Client: The target is a DUF3368 domain-containing protein from Nostoc: MQIVLNSSPLIFLAKLSYLNQFIEYPDDFYIPQSVAEEISAKSDPASQTIQTLINTGKLQVRTSSLKTLLNSLNQRLGKGESEAIALGIELNADYILLDDSTARREAKRLGLSIKGTLAVIKKL

The starting minibinder is: MTLEDALEMFKYHFGSKDLGYFKYLMLNGTEEEIIKFIRSQAVSPDKAEQAEDLIDIVKQYLNQ

Computed backbone of the complex, before any changes:
Amino acid sequence: MQIVLNSSPLIFLAKLSYLNQFIEYPDDFYIPQSVAEEISAKSDPASQTIQTLINTGKLQVRTSSLKTLLNSLNQRLGKGESEAIALGIELNADYILLDDSTARREAKRLGLSIKGTLAVIKKL
Amino acid sequence: MTLEDALEMFKYHFGSKDLGYFKYLMLNGTEEEIIKFIRSQAVSPDKAEQAEDLIDIVKQYLNQ
């Protein structure tokens, strides 16, 4: 499957040491460029785990070219959430990992499939 | 999964207000009491979904 992760679910999975187990699935995992930049500015253990997965290609960094959609979404959502939704459309993602109620509602309105972090954890 | 993992999951999805009571129930309460309390956090459809997912995770923890 093609899966897009937003910043807060990614960091939460890394913090609780579930991220390495999750990305062992034979899926393609994508994160927005803005999320990768946020991670590169940090030095805690969760950020180091994520950076390693970026460097080894397990987390694939992408930039969305859907400028008009991004501008519209940024009026209601954070930059990482907006980019994750735009990437979900662009990549035809099987689902987006989102936990924020506003972001989830907006993704559903756009016809996207979403999952929460706890839905992922309970199956690991 | 550890007690600390469950506390962080609760805090992340439902906030810190009732975290101390959730910890008390995890240490001292029955499975039924814990489930009922997690469900009380379901103030919207998204929170209800997250509550049921947390209940599934907590049941796994309590049965080990």

All structures and binding outcomes here are computed rather than measured.

Binder E8 lies against target F12 and L16 and forms a salt bridge with K15. Is predicted binding impaired by E8Y?

Consultant: Yes, impaired. The tyrosine rests on all three target residues but cannot pair with K15's charge, the likely cost. Binder D5 and M9 also lose contact with target Y18.

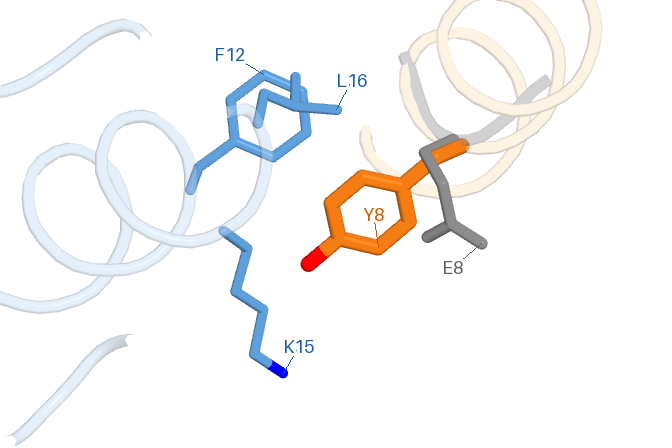
E8Y (old side chain gray, new orange) beside target F12, K15 and L16 (blue). Only one of the repeated predictions is pictured each time, with dashes for its possible hydrogen bonds; the text goes by what most predictions agree on, which may be fewer bonds.

Client: Binder Y12 packs against target S8, F12 and D99, hydrogen-bonding to S8 and D99. Does Y12F enhance predicted binding?

Consultant: No, it reduces it. The ring keeps its packing, but both hydrogen bonds disappear, suggesting that the hydroxyl matters.

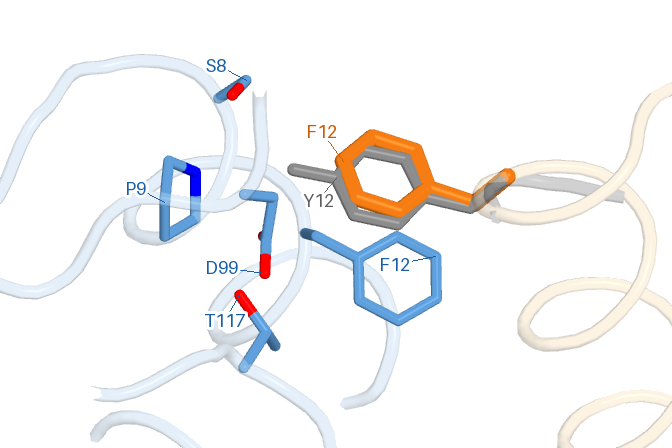
Y12F with target S8, P9, F12, D99 and T117.

Client: Binder E4, on helix 1, has no steady target contact. What would you expect E4Q to do to binding strength?

Consultant: Probably nothing. Glutamine makes no lasting contact either, so this charge seems dispensable. The starting design remains the running best.

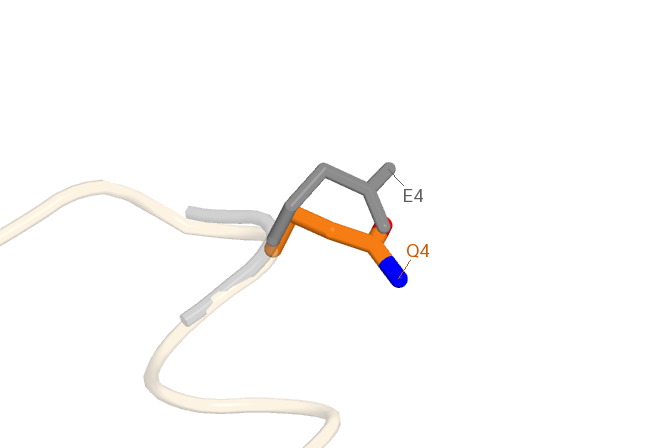
E4Q, with no target residue close enough to draw.

Client: Is predicted binding impaired by E8R, replacing the partner of target K15?

Consultant: Yes, it's impaired. Arginine only grazes target F12 and K15, and putting a positive charge by the lysine plausibly swaps attraction for repulsion.

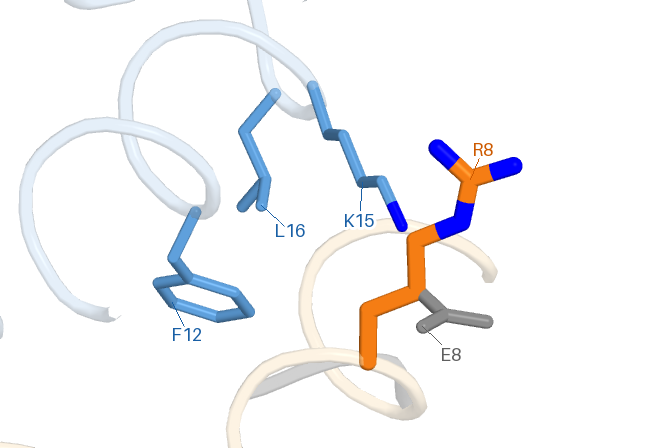
E8R with target F12, K15 and L16.

Client: Binder M9 nestles among target F12, L16, Y18, L118 and I121. Does M9E enhance predicted binding?

Consultant: No, it greatly reduces it, and no reliable binding mode emerges. Burying a carboxylate among these largely nonpolar side chains is probably too costly.

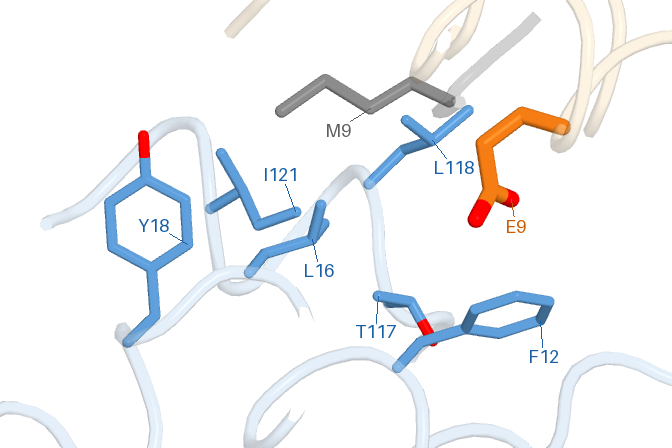
M9E with target F12, L16, Y18, T117, L118 and I121.

Client: Binder D53, on helix 4, touches target L118 and A119 and forms a salt bridge with K122. What do you expect from D53Q?

Consultant: Probably weaker binding. Glutamine still reaches L118 and A119, but the neutral amide loses K122, which may explain the drop.

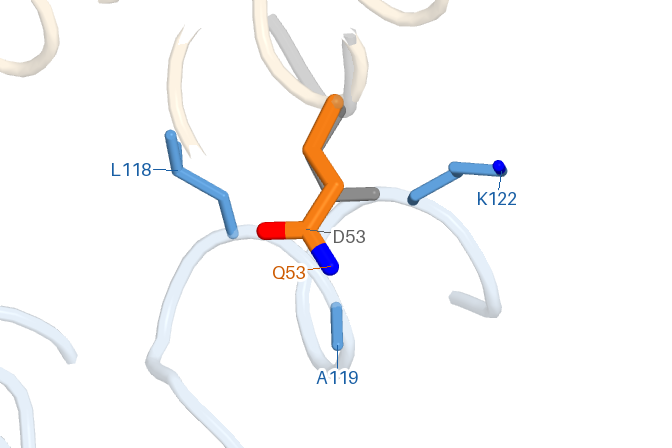
D53Q with target L118, A119 and K122.

Client: Is predicted binding impaired by M9I, within that nonpolar target cluster around F12 and L118?

Consultant: Yes, severely, with no dependable placement of the binder. Hydrophobicity alone seems insufficient: methionine's long, flexible chain probably fits where shorter, branched isoleucine cannot.

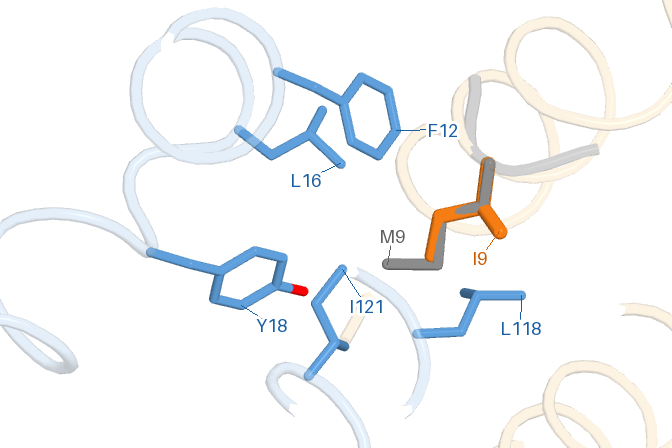
M9I with target F12, L16, Y18, L118 and I121.

Client: Binder D46 pairs with target R104 and K108, while binder Q50 hydrogen-bonds to target D99's backbone. Does D46V/Q50K enhance predicted binding?

Consultant: No, it reduces it. Valine touches target S101 and forfeits both salt bridges, while lysine keeps the backbone bond. A more positive surface may suit R104 and K108 poorly, though neither mutation can be blamed individually.

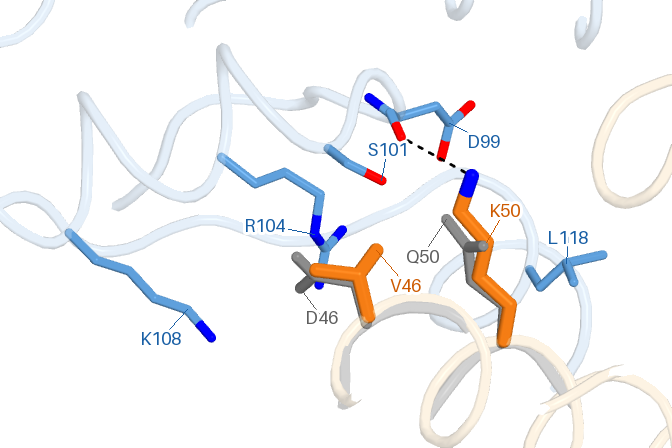
D46V/Q50K with target D99, S101, R104, K108 and L118.

Client: Binder H13 leans on target L118. What would you expect H13M to do?

Consultant: Probably strengthen binding. Methionine keeps that contact, and binder L54 now meets L118 too. A flexible, nonpolar chain likely settles better against the leucine. This mutant becomes the running best.

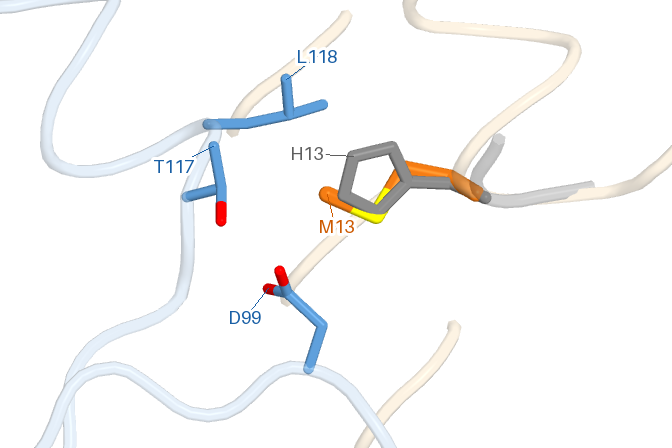
H13M with target D99, T117 and L118.

Client: Is predicted binding impaired by D53E, at the salt bridge to target K122?

Consultant: Yes, impaired. Glutamate retains target L118 and A119 but loses the bridge despite its charge, and binder Q60 loses a hydrogen bond to K122's backbone. The extra carbon probably misplaces the carboxylate.

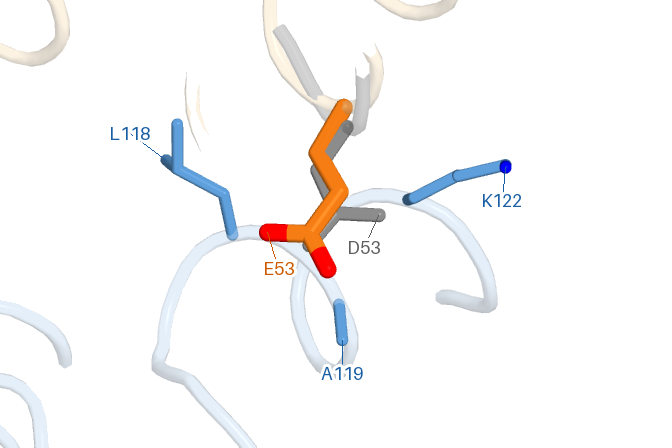
D53E with target L118, A119 and K122.

Client: Does Y12D, replacing the tyrosine that touches target S8, F12 and D99, enhance predicted binding?

Consultant: No, it sharply reduces it, leaving no credible bound arrangement. Aspartate removes the ring and could bring negative charge near D99, plausibly explaining why it fares worse than phenylalanine.

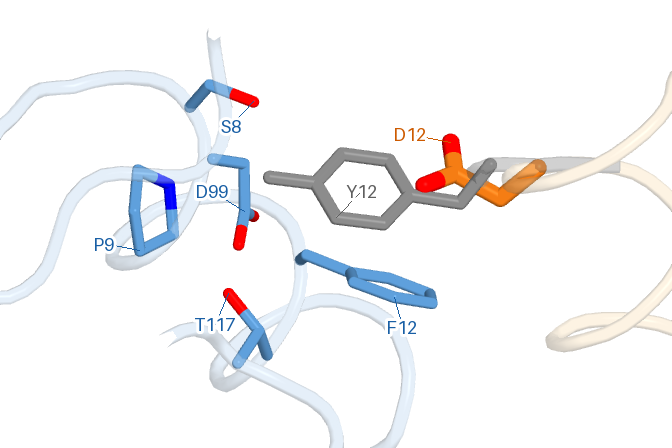
Y12D with target S8, P9, F12, D99 and T117.

Client: Binder M13 now rests on target L118. What do you expect from M13F?

Consultant: Probably much weaker binding. Phenylalanine touches target D99 as well as L118, but binder E8, L54 and D56 lose packing against target F12, L118 and K122, respectively. The rigid ring may disturb how both helices sit.

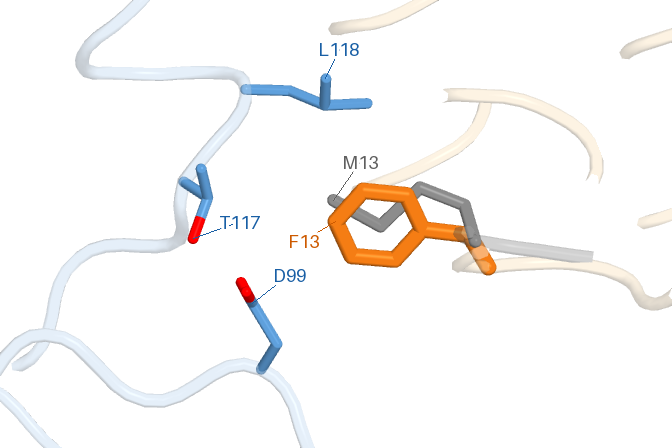
M13F with target D99, T117 and L118.

Client: Is predicted binding impaired by Q50D, where the binder's glutamine hydrogen-bonds to target D99's backbone?

Consultant: Not at all; it's enhanced. Aspartate forms a salt bridge with target R104, while binder E49 loses its own. Binder D46 and D53 gain hydrogen bonds to target R104 and A119, respectively. These gains apparently outweigh the like charge of nearby D99. The running best is now H13M/Q50D.

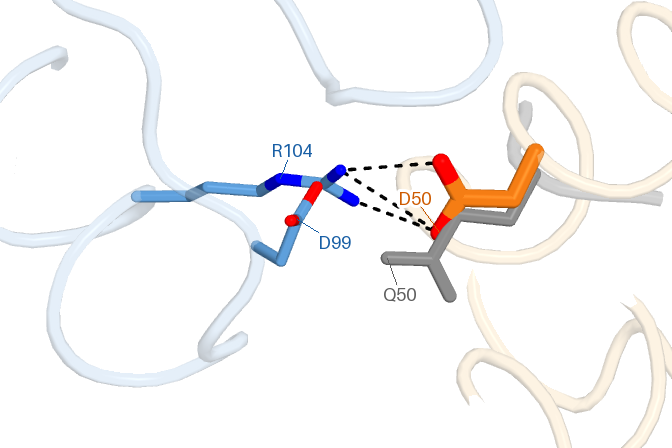
Q50D with target D99 and R104.

Client: Binder M13 contacts target L118, while binder I55 has no steady target partner. Does M13H/I55V enhance predicted binding?

Consultant: No, it reduces it. Histidine still touches L118, but binder L54 no longer does, and valine stays off the interface. The earlier H13M result points to the reversal at 13, though I55V may contribute.

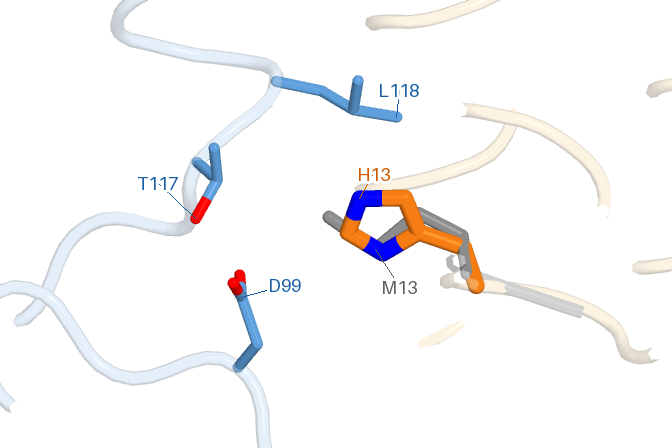
M13H with target D99, T117 and L118.

Client: Binder E8 and D53 pair with target K15 and K122, and D53 also hydrogen-bonds to target A119's backbone. What would you expect E8A/D53P to do?

Consultant: Probably weaken binding greatly. Both positions keep some packing, but the two salt bridges and that hydrogen bond vanish, and binder I57 leaves target L118. Proline may also distort helix 4. The mutations' shares can't be separated.

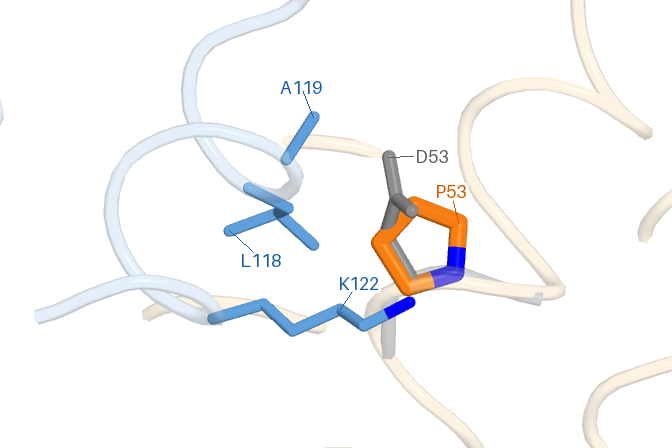
D53P with target L118, A119 and K122.

Client: Is predicted binding impaired by E8I, beside target F12, K15 and L16?

Consultant: Yes, it's impaired. Isoleucine packs against F12 and L16 but offers K15 no counter-charge, and binder D5 slips off L16. Every replacement at 8 loses that salt bridge, suggesting packing cannot substitute for it.

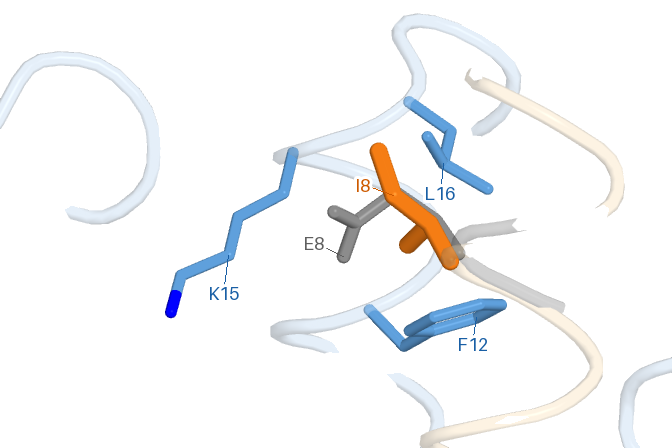
E8I with target F12, K15 and L16.

Client: Binder A6, on helix 1, and F37, on helix 3, have no steady target contacts. Does A6L/F37V enhance predicted binding?

Consultant: Yes, it enhances it, giving a new running best. Neither new residue settles against the target, although binder M13 gains target T117. The contacts don't really explain this; the binder's internal packing may change, and neither mutation can be credited alone.

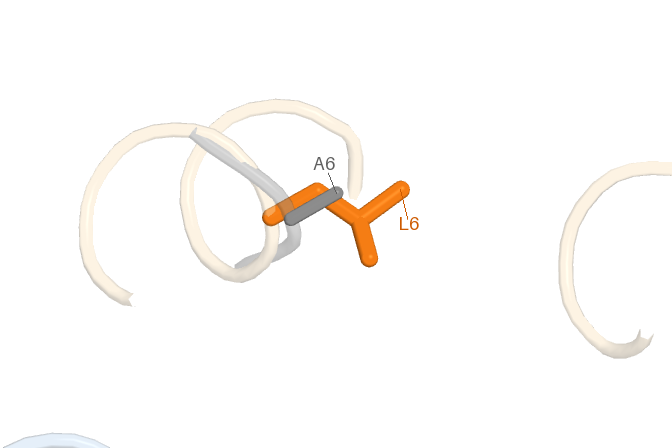
A6L, with no target residue close enough to draw.

Client: Binder D53 still engages target L118, A119 and K122. What do you expect from D53F?

Consultant: Probably far weaker binding, with no convincing complex. A bulky, uncharged ring likely crowds this spot and cannot reproduce aspartate's salt bridge or hydrogen bond.

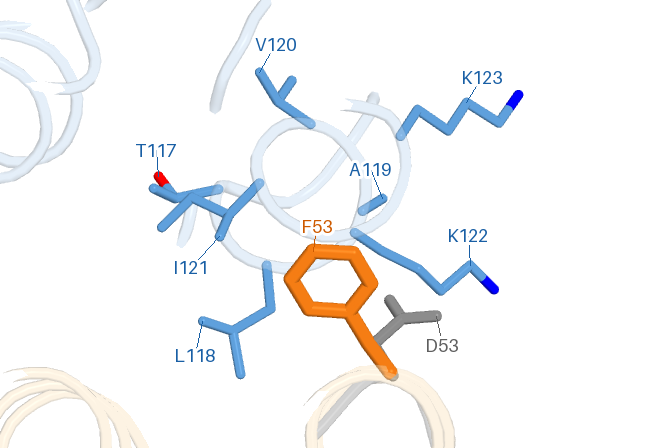
D53F overlaid on the earlier design's pose, with target T117, L118, A119, V120, I121, K122 and K123.

Client: Which design comes out best overall?

Consultant: The one carrying A6L/H13M/F37V/Q50D, predicted to bind far better than the start, with a confidently modelled interface: MTLEDLLEMFKYMFGSKDLGYFKYLMLNGTEEEIIKVIRSQAVSPDKAEDAEDLIDIVKQYLNQ

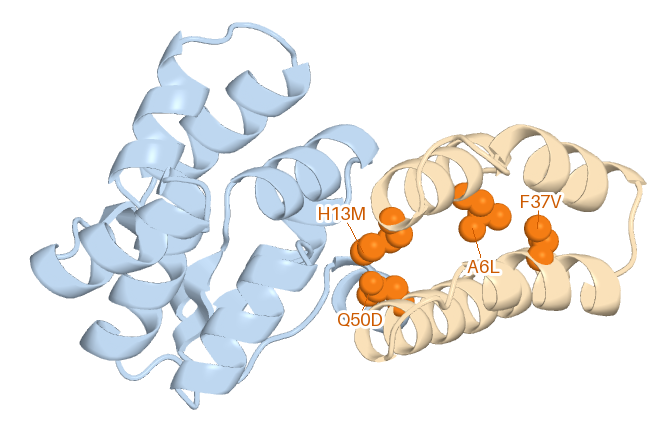
The final complex, with the target pale blue, the binder pale orange and the mutated side chains as orange spheres.

Client: What does this target want from a binder?

Consultant: The predictions favor a closely fitted nonpolar center bordered by acidic side chains, supplied by helices 1 and 4.

On the binder's helix 1, they favor methionine at 9 for the target's F12, L16, Y18, L118 and I121 cluster, and methionine at 13 against target T117 and L118. Binder Y12 appears to need both ring and hydroxyl for target S8, F12 and D99, while position 8 prefers glutamate for target K15.

On helix 4, they favor aspartate at 50 for target R104, and at 53 for target A119 and K122. Binder D46 and D56 add salt bridges to those same two basic residues, and binder L54 and I57 cover target L118, though none of these four is varied alone. Away from the interface, binder L6 and V37 are favored as a pair.

The predictions argue against removing the acids that face the target's basic residues, putting charge or branching at binder position 9, placing phenylalanine at 13, or using anything longer or bulkier than aspartate at 53.